The target was a ComF family protein from Betaproteobacteria, possibly a single domain of it. Its binding site consisted mostly of loops, bordered by helix and strand residues.

Target sequence: MCAGCRRDLPLCLSACPKCALPGTGGELCGRCQRHPPAFDATTALYCYDYPVDHLVHRLKYGHDFGVARALSAALARDIPAPAVDVIMPVPLHVARLAERGFNQALEIARPLGRAWQIPVMARGAVRTRATADQVGLPWSERKKNMRDAFACQMPVDGARVLLMDDVMTTGATLGALAACLRKAGAAAVSNLVIARTPLR

Starting nanobody: QVQLQESGGGLVQPGGSLRLSCAASGSISRILLMGWYRQAPGKQRELVAAIIANGRTAYADSVKGRFTISRDNAKNTVYLQMNSLKPEDTAVYYCTAIFGRDQEEYWGQGTQVTVSS

This is the structural model for those sequences.
């Protein structure tokens, strides 16, 4: 990816510190004030917009692991090493993993873990429910489907956990996983994503 | 090219103690995490104790207060001191490690711990 192309990527600026919603001037957004999520903070490097949406698509469906390395390098360059104990990629259900052949969140997380010397726990959590594709479902049904969708597979009592995913939309997935880890005793849960979609 | 060698398993009476050891050898980069899983027959494996490069330890609720994980960085070895053993602790115990070079999870061969009256 050329230097000029990297400069044109839509940075996620002046965002909500909890959910990374763009355009709040760095203040907590109204939804996070009214309905605090289980996670403490979210960092997103980009807004999910052209051409970041195409890059994510190439990784997921084109199996372009060079994109994963480039995005990881951008994160490692531009994001200071977090004060956390473990990095935990958001898990895919086994059926989705079998279909896709890899977990894109894990492929981004591993080079970050190497750069920061923080362990990446690839199986620290599992998705226990084969959640149907949420395309076409109302927001309330998507939230209900995420309840009890995860199980914590490692002791996290007192731990500071960084969750890693490629794209954050509503935050329902990360919220459900964070709630699971909090119930298991995690002291802090924060998120790092490549891109955050705006609400609208 | 990395090997994990476990030792210290065996048969013990309820209330007894065992000390498991796991030594890492081969082309070792910095150890980011070492830990112990266990798997009882018919059960899913569970991570029961871990120690991270920064020294933080974590324990499953079922073993907290009874098990202590420690490490000897000079020997690339992790230990699990298991006290007040119960029949429910009966399982194969596997050492695991994550290294800074590749972030892959490595496993030992497993050592049997049996707690029986």
């Amino acid at each position: 990816m050329c230097a000029g192309c990297r400069r044109d990527l839509p940075l996620c600026l002046s965002a909500c510190p909890k959910c990374a919603l763009p355009g709040t001037g760095g203040e907590l957004c109204g939804r996070c004030q009214r309905h605090p999520p289980a996670f403490d903070a979210t960092t997103a490097l980009y807004c999910y917009d052209y051409p970041v949406d195409h890059l994510v698509h190439r990784l997921k469906y084109g199996h372009d692991f060079g994109v994963a390395r480039a995005l990881s390098a951008a994160l490692a360059r531009d994001i200071p090493a977090p004060a956390v104990d473990v990095i935990m990629p958001v898990p895919l259900h086994v059926a989705r993993l079998a279909e896709r052949g890899f977990n894109q969140a894990l492929e981004i997380a591993r080079p970050l873990g190497r750069a920061w010397q923080i362990p990446v726990m690839a199986r620290g959590a599992v998705r226990t429910r084969a959640t149907a594709d949420q395309v076409g479902l109302p927001w309330s049904e998507r939230k209900k489907n995420m309840r009890d969708a995860f199980a914590c597979q490692m002791p996290v009592d007192g731990a500071r956990v960084l969750l890693m995913d490629d794209v954050m939309t509503t935050g329902a997935t990360l919220g459900a996983l964070a709630a699971c880890l909090r119930k298991a005793g995690a002291a802090a849960v924060s998120n790092l994503v490549i891109a955050r979609t705006p609400l609208r | 090219q990395v090997q994990l060698q476990e030792s210290g398993g065996g048969l013990v009476q309820p209330g007894g103690s065992l000390r498991l050891s796991c030594a890492a050898s081969g082309s070792i980069s910095r150890i980011l995490l070492m830990g112990w899983y266990r798997q009882a027959p018919g059960k899913q494996r569970e991570l029961v104790a871990a120690i991270i490069a920064n020294g933080r330890t974590a324990y499953a609720d079922s073993v907290k207060g009874r098990f202590t994980i420690s490490r000897d960085n000079a020997k690339n070895t992790v230990y699990l001191q298991m006290n007040s053993l119960k029949p429910e602790d009966t399982a194969v115990y596997y050492c695991t490690a994550i290294f800074g070079r590749d972030q892959e999870e490595y496993w030992g061969q497993g050592t049997q711990v049996t707690v029986s009256s």

All structures and binding changes were computed predictions, and none was measured. Numbering is sequential along each chain, with no antibody scheme. Every mutation was made in the nanobody, on the best design so far, called the parent sequence.

The first design carried E105→W in CDR3, replacing a glutamate that formed a salt bridge with target R123. It ranked lower. Tryptophan rested on target M121, but the bridge was gone, as were two contacts made by binder L33 and I98. The added bulk probably could not repay those losses.

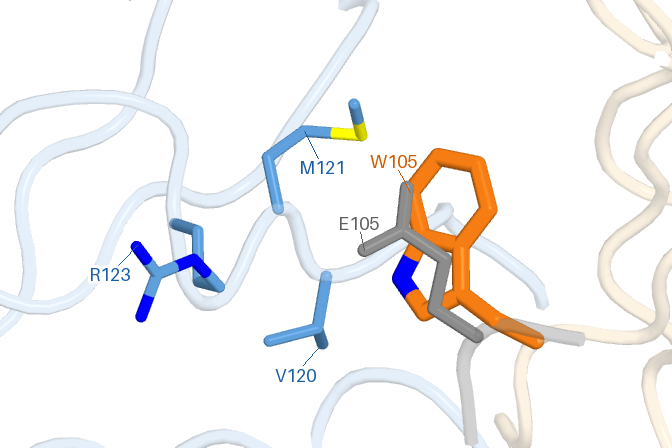
E105→W near target M121 and R123, with the old side chain gray, the new one orange and target residues blue. Here and below, any dashes link polar atoms that lie close in one sampled model; some don't hold up in repeat predictions, and the text doesn't count them.

Next came L32→S, L33→M and Y59→D. Between them, the two CDR1 leucines covered target Q117, P119 and M121, while the CDR2 tyrosine grazed P155. Predicted binding was far weaker. No reliable bound arrangement emerged, so lost hydrophobic cover is only a possible cause.

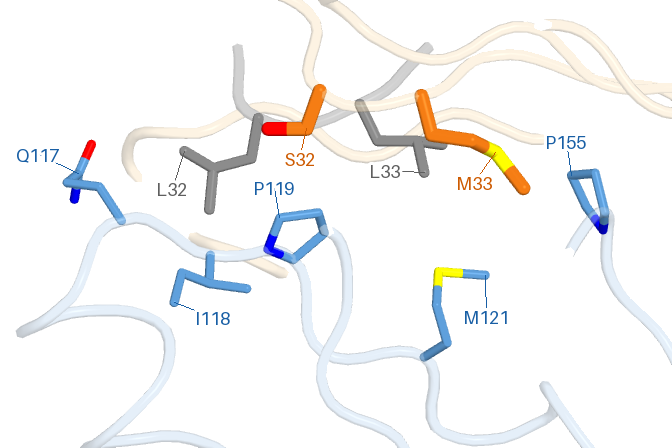
L32→S and L33→M beside target Q117, P119 and M121.

In CDR3, G100→S, Q103→N and E104→I were combined. The glycine backbone hydrogen-bonded to target Q117, the glutamine bonded to the backbone of target G113, I118 and V120, and the glutamate brushed R110. The design ranked about level. Asparagine kept two of the three bonds, serine lost the Q117 bond, and isoleucine leaned on R110, so gains and losses may have cancelled.

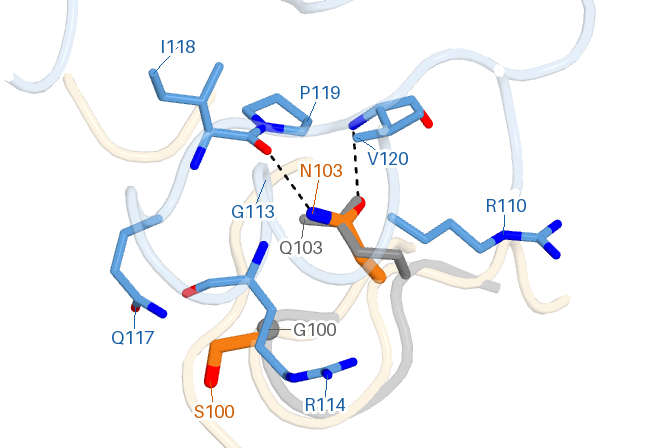
Q103→N and G100→S with target G113, Q117, I118 and V120.

R56→Y replaced a CDR2 arginine that paired with target D85 and bonded to the G158 backbone, but also lay near positively charged target R160. It came out ahead in the prediction and became the parent sequence. Tyrosine lay against target D85 and A159 and bonded to the D157 backbone. A neutral ring may suit this patch of mixed charges.

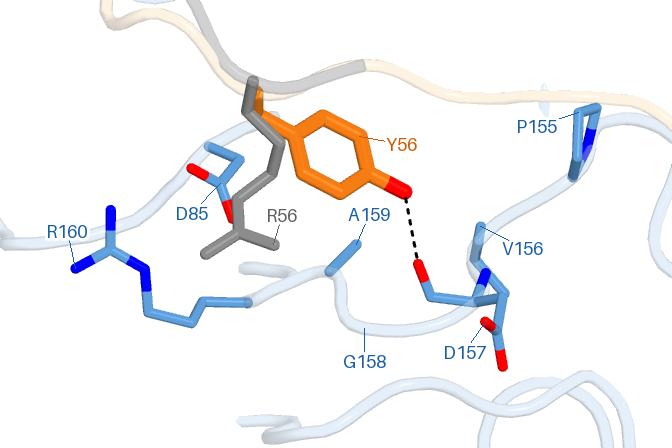
R56→Y among target D85, D157, A159 and R160.

F99→Y added a hydroxyl to a CDR3 residue with no persistent target contact. The design underperformed in silico. Tyrosine found no partner either, and although binder L32 gained a contact with target I118, the contacts did not explain the decline.

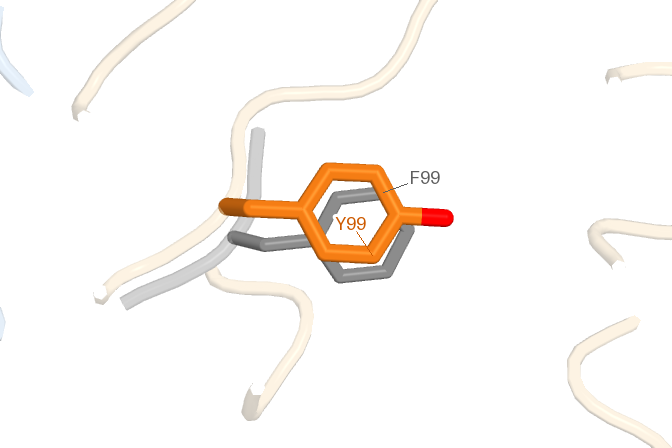
F99→Y, with no target residue near enough to draw.

Q103→N was then made alone, shortening the side chain that touched target R110 and bonded to the backbone of G113, I118 and V120. It ranked higher and was kept. Asparagine held all three bonds and fitted against target P119 and V120, while binder I98 reached P119 and binder E104 reached R110, though binder I52 left P119. The shorter amide probably drew CDR3 closer.

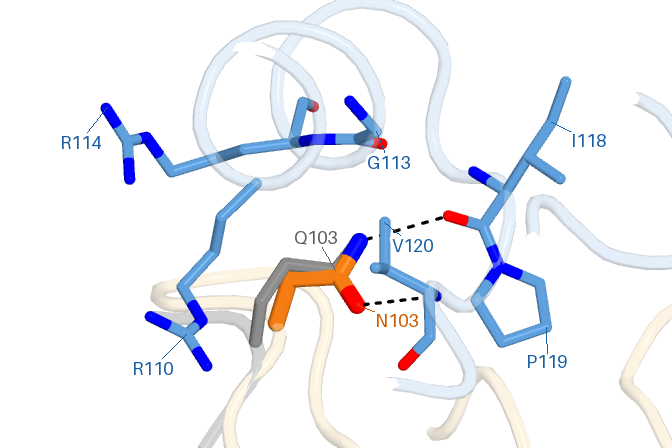
Q103→N facing target G113, I118, P119 and V120.

A58→Y, G100→S and N103→G together altered a CDR2 contact with target P155, the bond to target Q117 and the three backbone bonds. This design fell far behind in the prediction and had no dependable docked structure. Removing the asparagine amide was a plausible cause, though it was not tested alone.

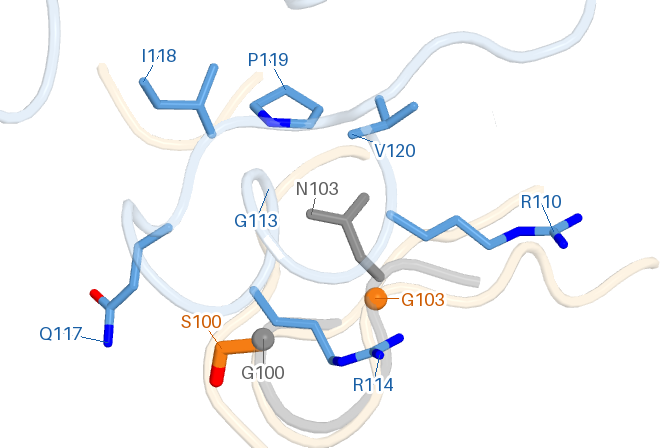
N103→G and G100→S near target G113, Q117, I118 and V120.

Y56→K exchanged the ring lying on target D85 and A159 for a positive charge. Predicted binding weakened. Lysine behaved like the original arginine, bridging to D85 and bonding to the G158 backbone close to target R160. In this background, repulsion may have offset the salt bridge.

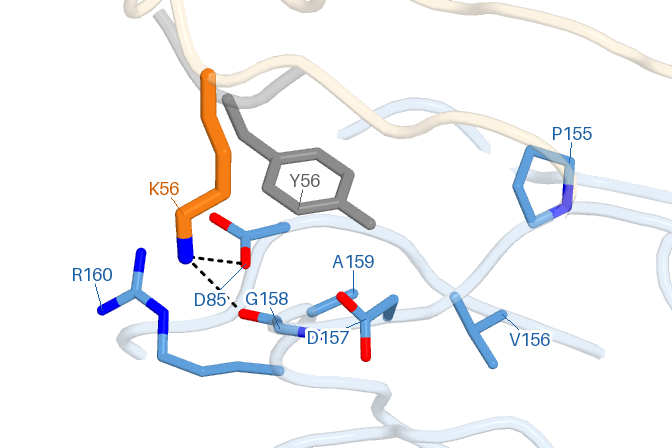
Y56→K with target D85, G158 and R160.

A58→L enlarged the side chain resting on target P155. The ranking was essentially unchanged. Leucine touched the same proline, and binder I52 and Y56 picked up contacts, suggesting room for bulk but little reward for it.

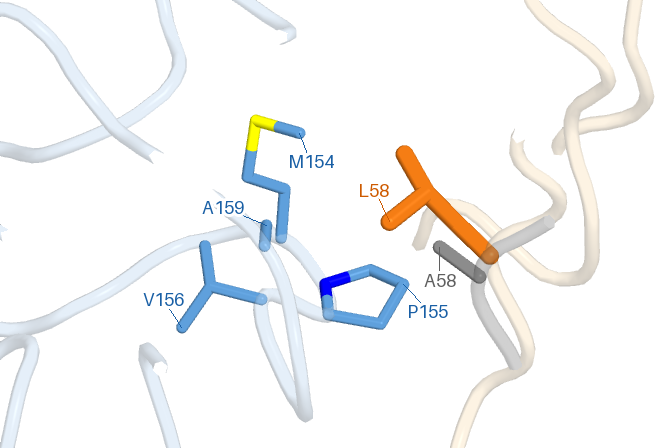
A58→L beside target M154 and P155.

F99→Y was tried again with binder N103 now present, the phenylalanine still lacking a stable target contact. It ranked below the parent sequence. As before, tyrosine stayed off the target and binder L32 met target I118, leaving the cause unclear.

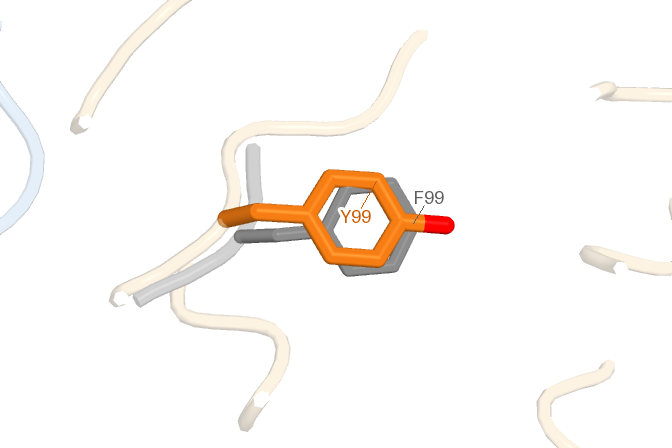
F99→Y in CDR3, with no target residue in drawing range.

I52→L, Y56→K and G100→S changed two CDR2 residues lying on target D85 and the glycine bonded to target Q117. The combination underperformed badly in silico. Leucine and lysine still touched D85, but lysine sat near target R160, serine lost the Q117 bond, and binder N54 lost its bond to D85. These costs probably outweighed a new backbone bond from binder D102 to target R114.

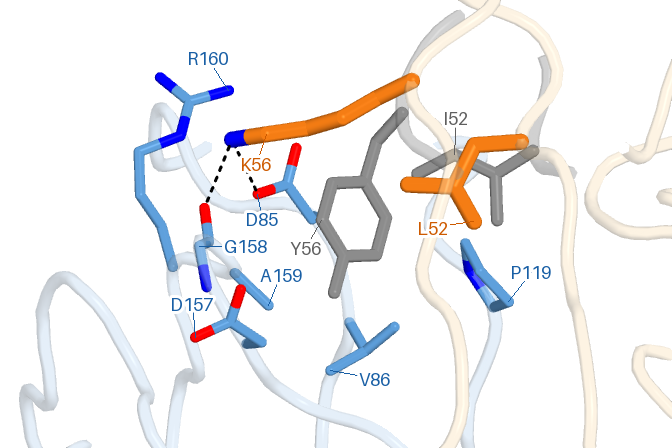
Y56→K and I52→L around target D85, G158 and R160.

Another design joined R30→Y in CDR1 with D102→W and E104→D in CDR3. The arginine only skimmed target Q117 and the aspartate skimmed R110 and R114, whereas the glutamate formed a salt bridge with R110. It ranked far lower. Tyrosine remained peripheral and tryptophan settled on R114, but the new aspartate lost R110, perhaps because it was too short.

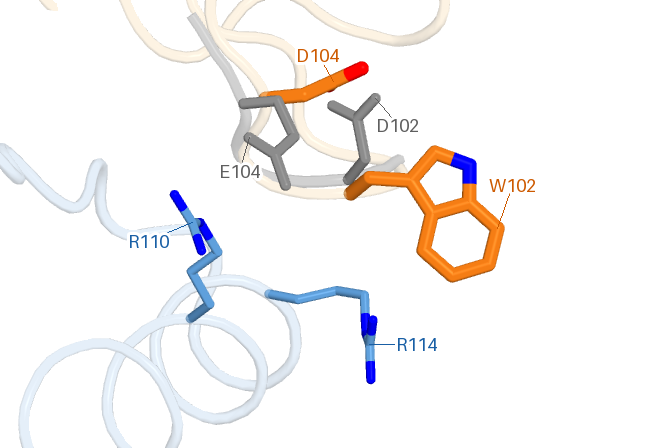
D102→W and E104→D near target R110 and R114.

Y59→E put a charge where tyrosine lightly touched target P155. Predicted binding stayed about the same. Glutamate made equally little contact, consistent with a tolerant position at the rim.

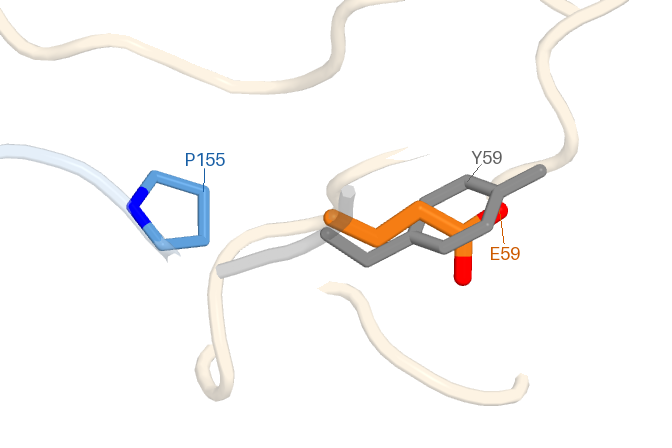
Y59→E next to target P155.

N54→K replaced a CDR2 asparagine hydrogen-bonded to target D85. It came out behind in the prediction. Despite its complementary charge, lysine made no lasting contact, possibly because its long, flexible chain was poorly placed for that aspartate.

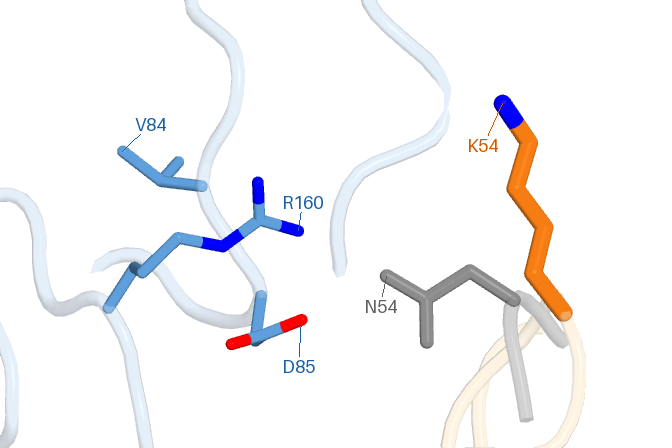
N54→K near target D85 and R160.

L32→R introduced a charge where leucine lay over target Q117 and P119. Predicted binding was much weaker, and the nanobody could not be placed with confidence. Burying a charged group against proline was probably costly.

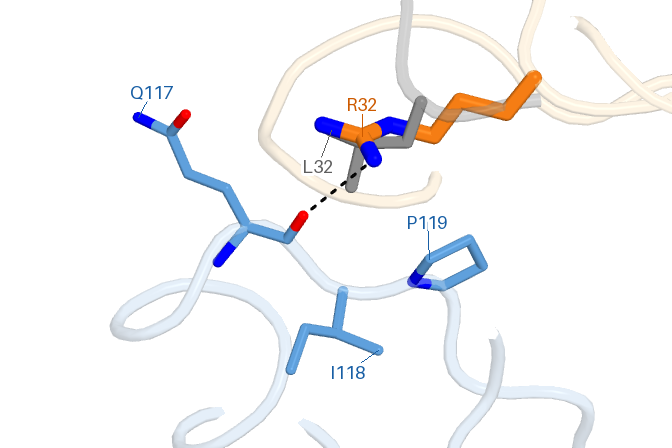
L32→R with target Q117, I118 and P119.

E104→G removed the side chain paired with target R110. The design ranked lower. Glycine made no stable contact, which suggested that the glutamate's reach and charge had been useful.

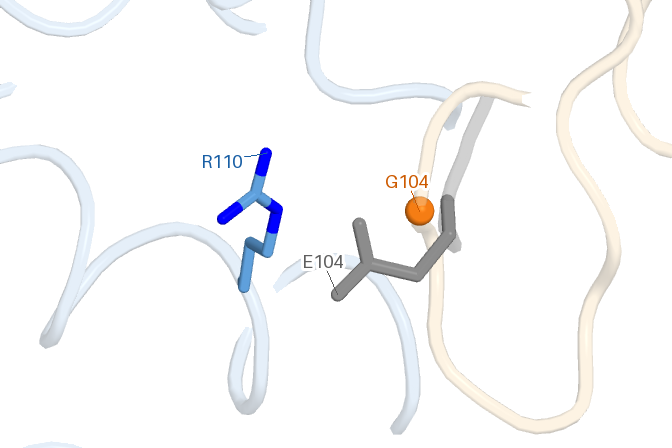
E104→G opposite target R110.

G100→I added a branched side chain where the backbone bonded to target Q117. It underperformed the parent sequence in silico. Isoleucine touched target R114 and Q117, but the backbone bond vanished, along with the bond from binder N103 to target G113. Bulk here likely shifted the loop.

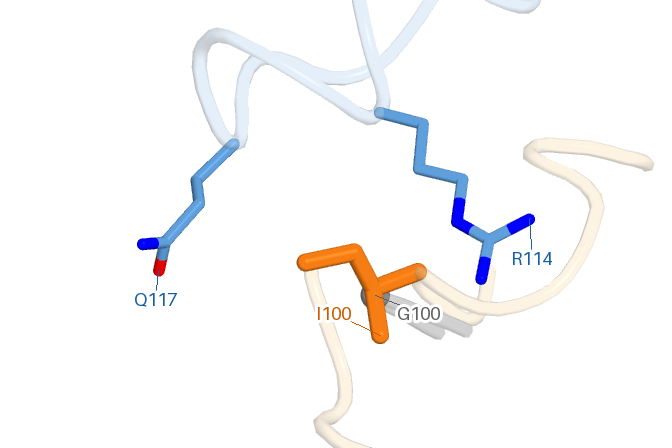
G100→I beside target R114 and Q117.

I28→S, Y56→K and A58→L were made together. The CDR1 isoleucine had no regular target contact, the tyrosine lay on target D85 and A159, and the alanine touched P155. This design outperformed the parent sequence in silico and replaced it. Serine stayed off the target, lysine bridged to D85 while still near R160, leucine covered P155, and binder L32 gained target I118. Alone, Y56→K had ranked lower and A58→L level, and I28→S was never isolated. The gain may have come from the serine or from the combination, and the contacts did not settle which.

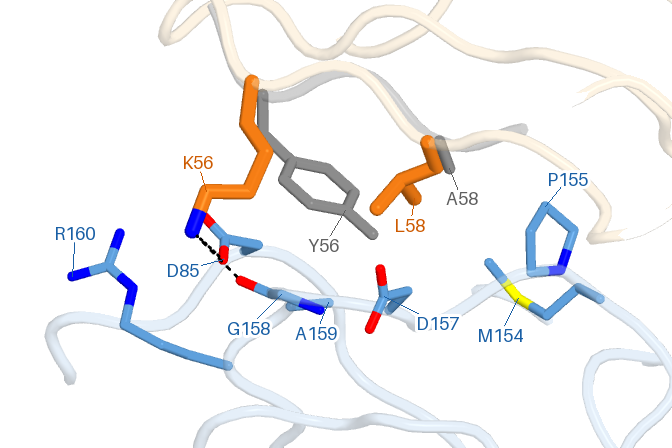
Y56→K and A58→L among target D85, P155, G158 and R160.

That design was the best overall and ranked far higher than the starting nanobody, carrying I28→S, R56→K, A58→L and Q103→N.

Final sequence: QVQLQESGGGLVQPGGSLRLSCAASGSSSRILLMGWYRQAPGKQRELVAAIIANGKTLYADSVKGRFTISRDNAKNTVYLQMNSLKPEDTAVYYCTAIFGRDNEEYWGQGTQVTVSS

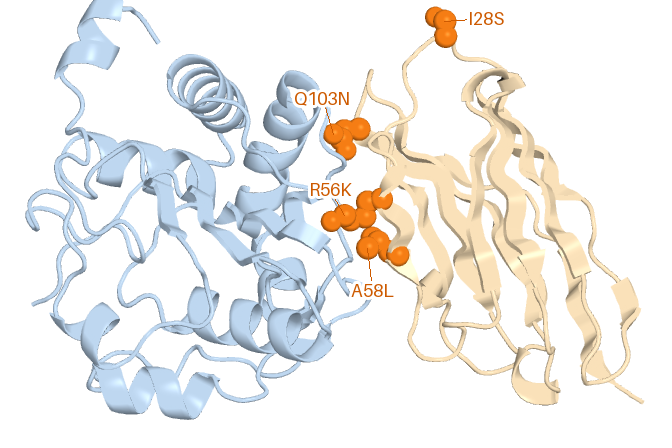
The final complex, with the target pale blue, the binder pale orange and the changed side chains as orange spheres.

Against this target, the predictions favored hydrophobic cover surrounded by well-placed polar groups. Binder L32, L33 and I98 covered the patch around target P119 and M121, while binder L47 and L58 lay on target P155. In CDR3, the preferred residues were a short amide at 103 to bond with the target backbone, glycine at 100, and glutamates at 104 and 105 facing target R110 and R123. Binder N54 bonded to target D85, and framework K64 paired with target D157, although it was never varied.

At binder position 56, tyrosine did best as a single mutation, and lysine came out ahead only alongside S28 and L58. The predictions argued against arginine at 32, lysine at 54, tyrosine at 99, bulk at 100, and giving up either CDR3 salt bridge. Extra packing generally did not make up for a lost hydrogen bond or charge pair.